The binder covers a patch of a Sel1 repeat family protein from Parvularcula where helices meet a loop. This surface mixes acidic side chains, small polar groups and exposed hydrophobic residues.

Target sequence: MSIETRIEEILSAERVPSADEMYRMGIEASTGVEGGGVDLVAAHKWFNLAALQGNEEAMFYRRQITEEMDSRQVAAAQRDAREWLRKHRPAVTPAA

Starting design, an 85-residue minibinder: DELRELLKELAEALEEEAQDEEFSSEFKAAMKRYFKDIKSILKSSSSSSSKSLKKAIKRMGRYVRANMSSDSKIAILIKKILKLL

Predicted structure:
């Protein structure tokens, strides 16, 4: 990793992902493509956040994966999404 | 039956795509994992494998939807399989 790339990472450390980036993060978590296995709690969080920013396919896939989750997993995902929004956005943004 | 034939077609299509140099190494690795998963399910004695199969196909469908055309052979096969499940 070059020094320039590391500097860009530091300068962008608080950059908020776009709706499309969040959607793809949800896809990756829900499929286990990155080799970490399926993480439906993380997937639900990212799909929820992407849906709030207008990504309609995230809404569909959030519903699909919810069928495989229990209530504790859904509650954890919802809490994680609210915490992410609190950290990166004002409280006036609707929570999922 | 029809489901088993579609699964065989899907497995063959996944194996073919895993060898296509046009696609990225990440995509080919994912296709290999899906191919391996499908083959494992097809070899099992199938008592509760219907739920495992549905989950595997839905997971693959999410990946394919994000990375392939909806009129690709793999995308079409996934849609057909999900209608039977």
């Amino acid at each position: 990793m070059s020094i320039e790339t590391r500097i860009e990472e530091i300068l962008s450390a608080e950059r908020v992902p776009s709706a499309d980036e969040m959607y793809r993060m949800g896809i990756e978590a829900s499929t286990g493509v990155e080799g970490g296995g399926v993480d439906l709690v993380a997937a639900h969080k990212w799909f929820n956040l992407a849906a709030l920013q207008g990504n309609e396919e995230a809404m569909f896939y959030r519903r699909q994966i919810t069928e495989e989750m229990d209530s504790r997993q859904v509650a954890a995902a919802q809490r994680d999404a609210r915490e992410w929004l609190r950290k990166h956005r004002p409280a006036v943004t609707p929570a999922a | 039956d029809e489901l088993r034939e579609l699964l065989k077609e899907l497995a063959e299509a996944l194996e073919e795509e895993a060898q296509d140099e046009e696609f990225s190494s990440e995509f080919k690795a994912a296709m290999k994992r899906y191919f391996k998963d499908i083959k494992s399910i097809l070899k099992s004695s199938s008592s509760s494998s219907s739920k495992s199969l549905k989950k595997a196909i839905k997971r693959m469908g999410r990946y394919v939807r994000a990375n392939m055309s909806s009129d690709s052979k793999i995308a079409i096969l996934i849609k057909k399989i999900l209608k039977l499940l």

All structures and binding outcomes here are computed predictions, and none comes from an experiment.

Initially, binder helix 3 carries the interface, reaching target helical residues such as S30, Y61 and E67 and the target loop at V33 and V38. Each candidate makes replacements in the parent, the best binder so far.

## Candidate 1: A30N

Problem: What does A30N, in binder helix 2, do?

Solution: It outperforms the parent in silico and is carried forward. Alanine only grazes target V33, whereas asparagine rests against it and hydrogen-bonds to the backbone of target E34. Binder R33 and Y34 also gain hydrogen bonds, to target G32 and T31 respectively, suggesting that helix 2 settles against the loop.

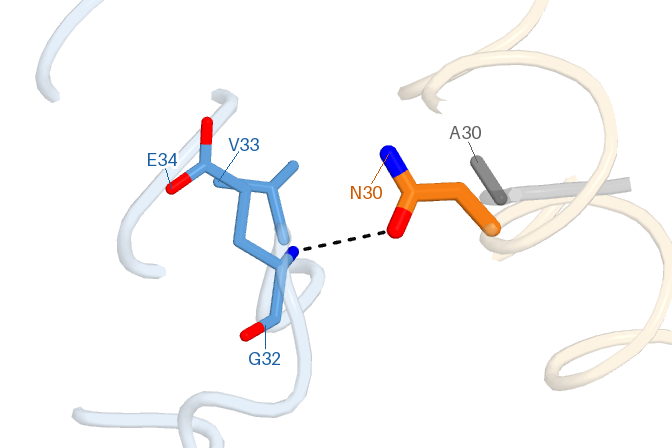
A30N beside target G32, V33 and E34, with the old side chain gray, the new one orange and target residues blue. The close-ups each come from a single predicted structure, whose polar contacts are dashed; the discussion ignores those that don't recur across predictions.

## Candidate 2: R33I

Problem: How does R33I, a turn further along helix 2, fare?

Solution: The replacement is computed to be unfavorable. Arginine hydrogen-bonds to the backbone of target G32, while the isoleucine variant has no reliably predicted pose. A short hydrocarbon branch probably suits this polar backbone poorly.

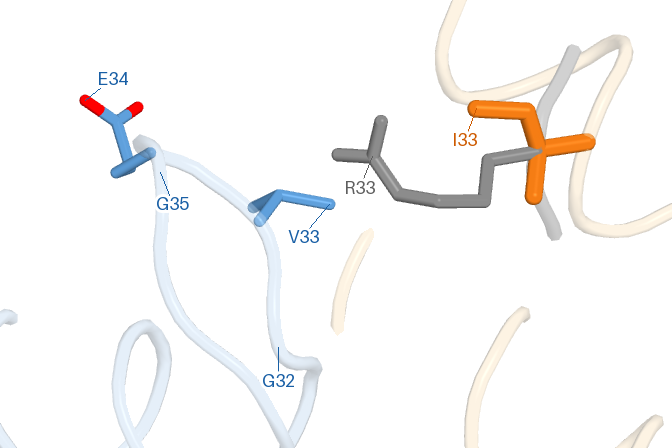
R33I near target G32, V33 and E34.

## Candidate 3: R59W

Problem: What follows when R59W puts an aromatic group on helix 3?

Solution: The candidate underperforms badly in silico. Binder R59 lies against target T31 and V38 and hydrogen-bonds to the T31 backbone. With tryptophan, the binder's placement becomes uncertain, perhaps because rigid rings cannot follow arginine's flexible path.

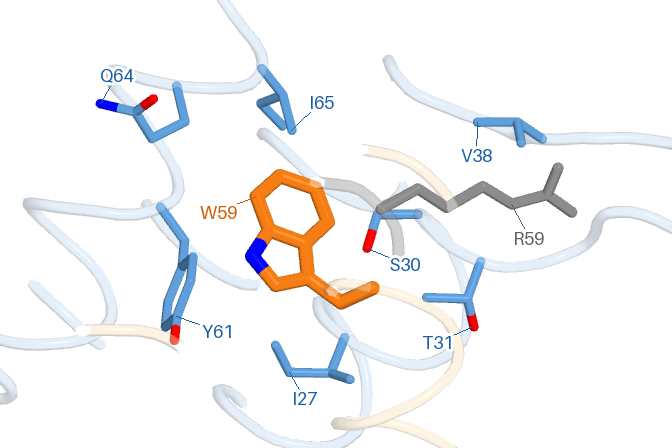
R59W with target S30, T31 and V38.

## Candidate 4: R59Y

Problem: And R59Y, with a smaller ring bearing a hydroxyl?

Solution: This too is computed to be strongly unfavorable. No dependable pose emerges to replace arginine's contacts with target T31 and V38, so tryptophan's bulk is unlikely to be the whole explanation.

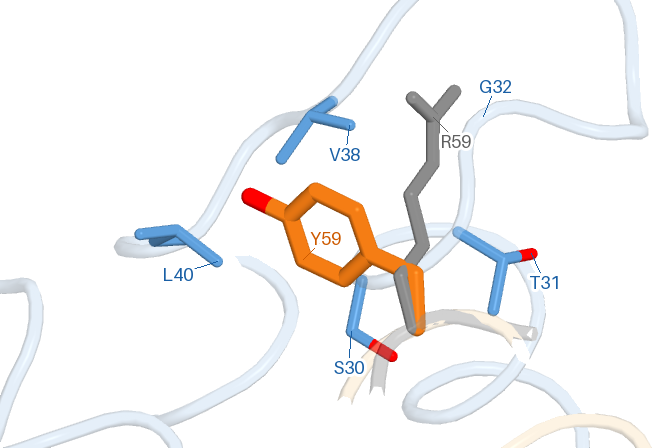
R59Y near target T31, V38 and L40.

## Candidate 5: Y34I

Problem: What is the effect of Y34I in helix 2?

Solution: It is computed to be roughly neutral, and the parent stays. Tyrosine contacts target T31 and hydrogen-bonds to its side chain and backbone; isoleucine merely brushes target V33. Binder N30 and R33 also lose their hydrogen bonds to the loop. The contacts do not explain why these losses cost so little.

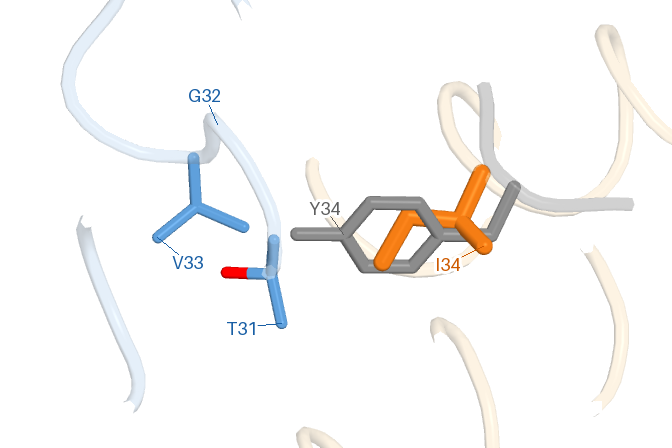
Y34I beside target T31, G32 and V33.

## Candidate 6: Y34Q, K55Y, R62Y

Problem: How does Y34Q fare together with K55Y and R62Y in helix 3?

Solution: The combination falls far below the parent in silico and cannot be placed reliably. In the parent, binder Y34 meets target T31, and binder K55 meets target E68. Binder R62 hydrogen-bonds to target S30 and Q64 while lying against target Y61 and I65. Disturbing that network is a plausible cause, but no replacement is isolated.

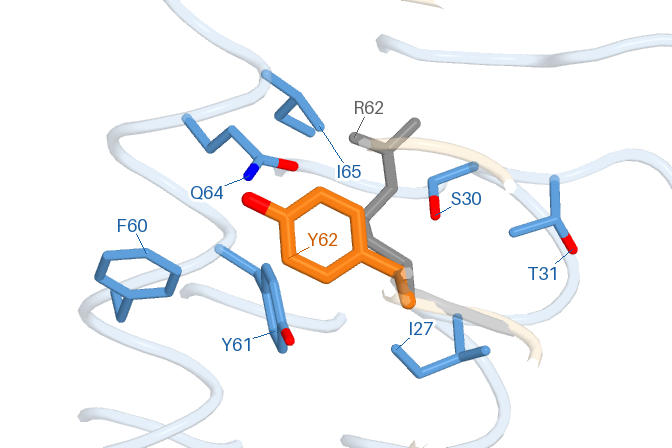
R62Y laid onto the parent's pose, among target S30, Y61, Q64 and I65.

## Candidate 7: R33Y

Problem: What does R33Y do in helix 2?

Solution: It underperforms in silico, leaving the pose unresolved. Tyrosine can donate a hydrogen bond, yet like isoleucine it falls short. Arginine's charge or flexibility may matter beyond its bond to target G32.

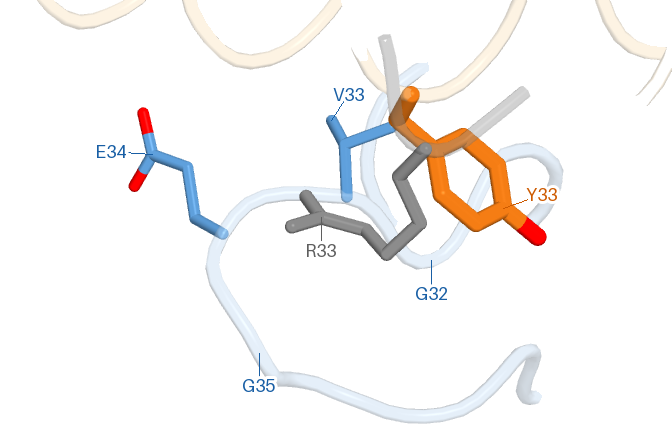
R33Y alongside target G32, V33 and E34.

## Candidate 8: R62G

Problem: What happens when R62G removes a side chain from helix 3?

Solution: The computed effect is highly unfavorable, with no trustworthy pose. Glycine has nothing to span target S30 and Q64 as arginine does, and it may also loosen the helix.

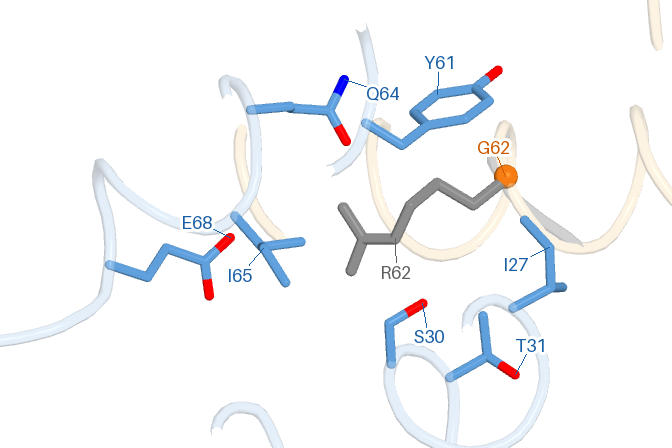
R62G laid onto the parent's pose, near target S30, Y61 and Q64.

## Candidate 9: N30W

Problem: How does the larger side chain of N30W fare in helix 2?

Solution: The candidate underperforms in silico and has no clear placement. Asparagine fits against target V33 and bonds to the target E34 backbone; tryptophan may be too bulky for that spot.

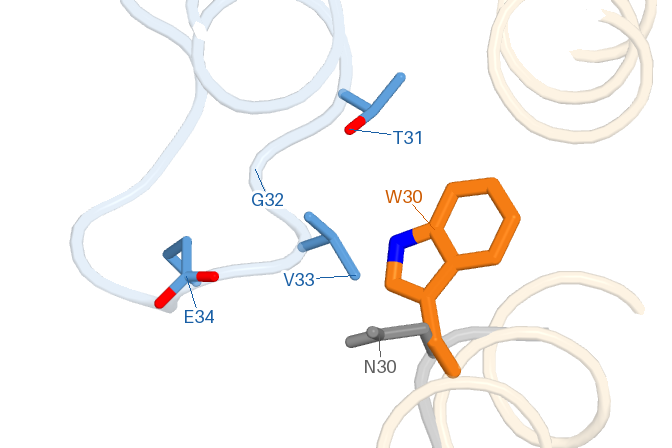
N30W next to target V33 and E34.

## Candidate 10: K58R

Problem: What comes of K58R, which keeps a positive charge on helix 3?

Solution: It is computed to be favorable, and this candidate becomes the parent. Both residues lie against target Q64 and form a salt bridge with target E67, so the contacts leave the gain unexplained. Arginine's broad guanidinium group may pair better with the carboxylate.

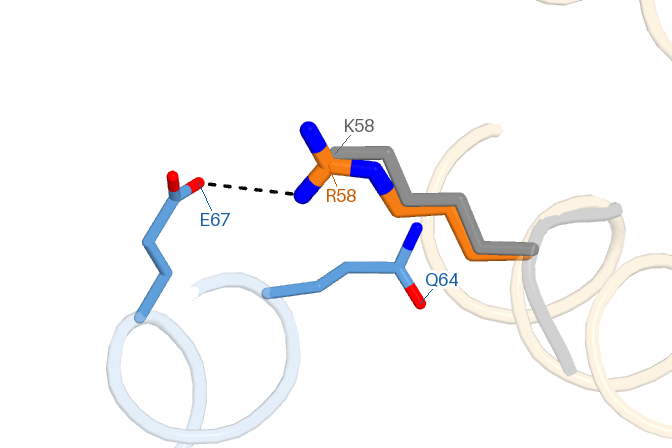
K58R with target Q64 and E67.

## Candidate 11: N30L, R58K, R62L

Problem: What results from N30L and R62L together with the reversal R58K?

Solution: The trio underperforms heavily in silico, with no dependable pose. R58K undoes the previous gain, and leucine side chains cannot make the hydrogen bonds from binder N30 to target E34 or from binder R62 to target S30 and Q64. Each replacement's share is unknown.

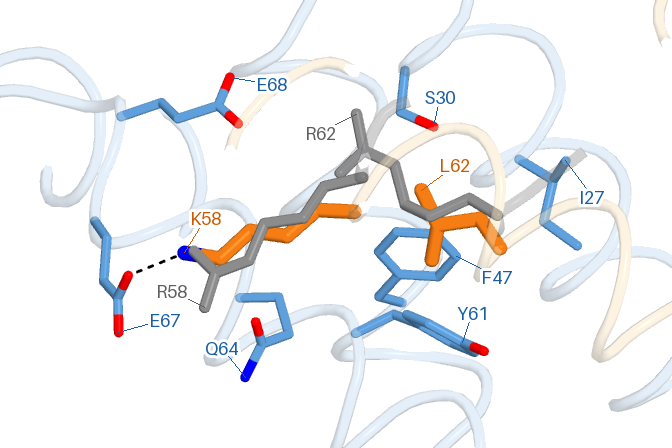
R62L and R58K near target S30, Y61, Q64 and E67.

## Candidate 12: R59A

Problem: How does a small side chain, R59A, do in helix 3?

Solution: It is computed to be very unfavorable, and the pose is uncertain. Alanine probably cannot reach target T31 and V38. Taken with the aromatic variants, this suggests a need for length, flexibility and perhaps positive charge.

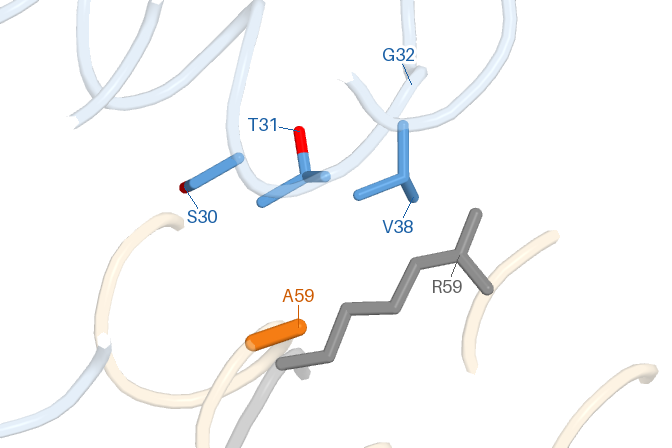
R59A beside target T31 and V38.

## Candidate 13: R62D

Problem: What does the charge reversal R62D do?

Solution: The parent far outperforms it in silico, and no reliable pose appears. Aspartate is probably too short to link target S30 and Q64, and it brings negative charge toward an acidic helix.

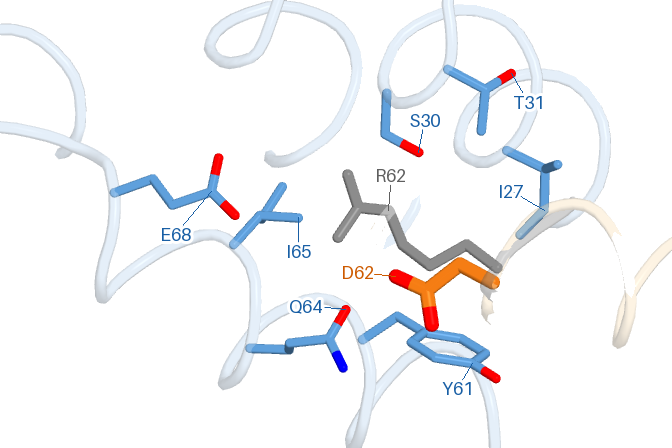
R62D laid onto the parent's pose, with target S30, Q64 and E68.

## Candidate 14: Y34L, S70R, I81A

Problem: How does Y34L fare with S70R in a binder loop and I81A in helix 4?

Solution: The set outperforms the parent in silico, and all three are kept. Leucine only skims target T31 and V33, giving up tyrosine's hydrogen bond to T31, and binder R59 loses its bond to that residue's backbone. Binder positions 70 and 81 make no lasting target contact before or after. The contacts do not account for the gain, and no single replacement can be credited.

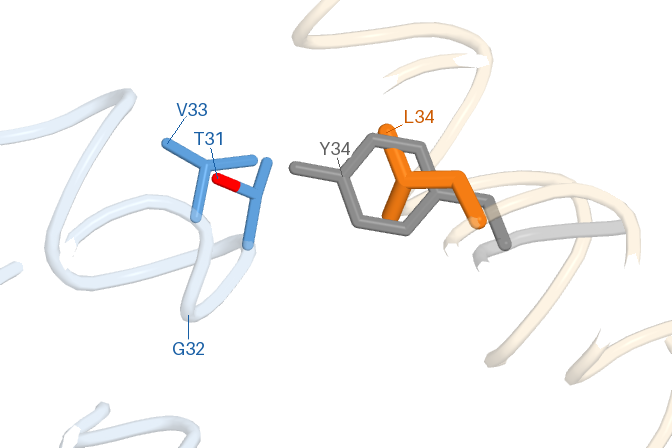
Y34L near target T31, G32 and V33.

## Candidate 15: L14F, K51R, R58Q

Problem: What follows from L14F in helix 1 plus K51R and R58Q in helix 3?

Solution: Together they are computed to be strongly unfavorable. Binder Q58 still rests on target Q64 but lacks the salt bridge to target E67. That loss may contribute, although binder positions 14 and 51, without persistent target contacts, could act through the fold.

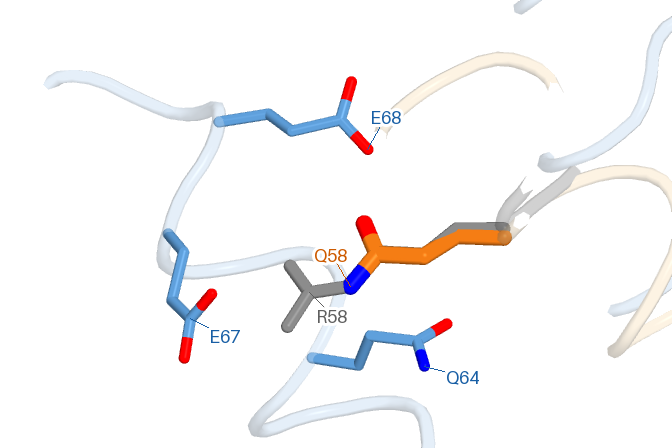
R58Q beside target Q64, E67 and E68.

## Candidate 16: R62E

Problem: How does R62E, a longer acid than aspartate, fare?

Solution: It underperforms by a wide margin in silico, without a settled pose. As with glycine and aspartate, the likely cause is losing arginine's combination of hydrogen bonds to target S30 and Q64 and contact with target Y61 and I65.

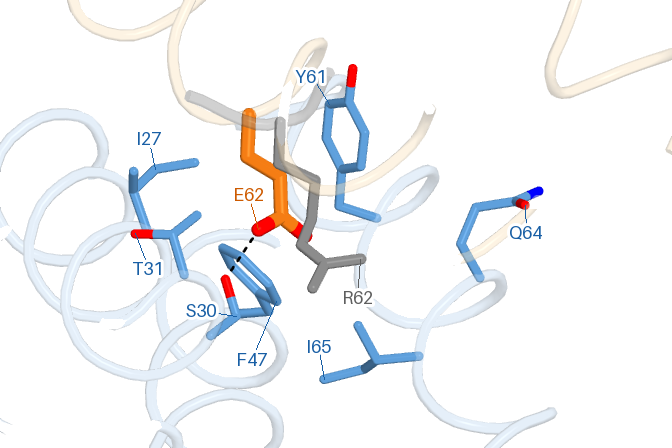
R62E among target S30, Y61, Q64 and I65.

## What the predictions favor

Candidate 14 is the best design and far outperforms the start in silico. It carries A30N, Y34L, K58R, S70R and I81A.

Final sequence: DELRELLKELAEALEEEAQDEEFSSEFKANMKRLFKDIKSILKSSSSSSSKSLKKAIRRMGRYVRANMSRDSKIAILIKKALKLL

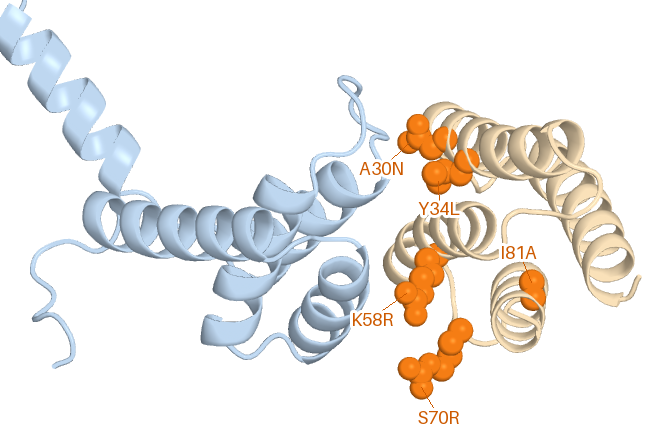
The final complex, with the target pale blue, the binder pale orange and side chains that differ from the start as orange spheres.

The predictions favor an arginine-rich face on binder helix 3: R62 linking target S30 and Q64, R59 lying against target T31, and R58 pairing with target E67. Binder K55, Y63, R65 and A66 add contacts whose individual importance is untested.

On binder helix 2, they favor a compact polar asparagine at 30, beside target V33, and arginine at 33, by the target G32 backbone. Binder position 34 tolerates isoleucine or, alongside other replacements, leucine.

For predicted binding, avoid glycine or acids at 62, aromatics or alanine at 59, isoleucine or tyrosine at 33, tryptophan at 30 and, less certainly, losing the positive charge at 58.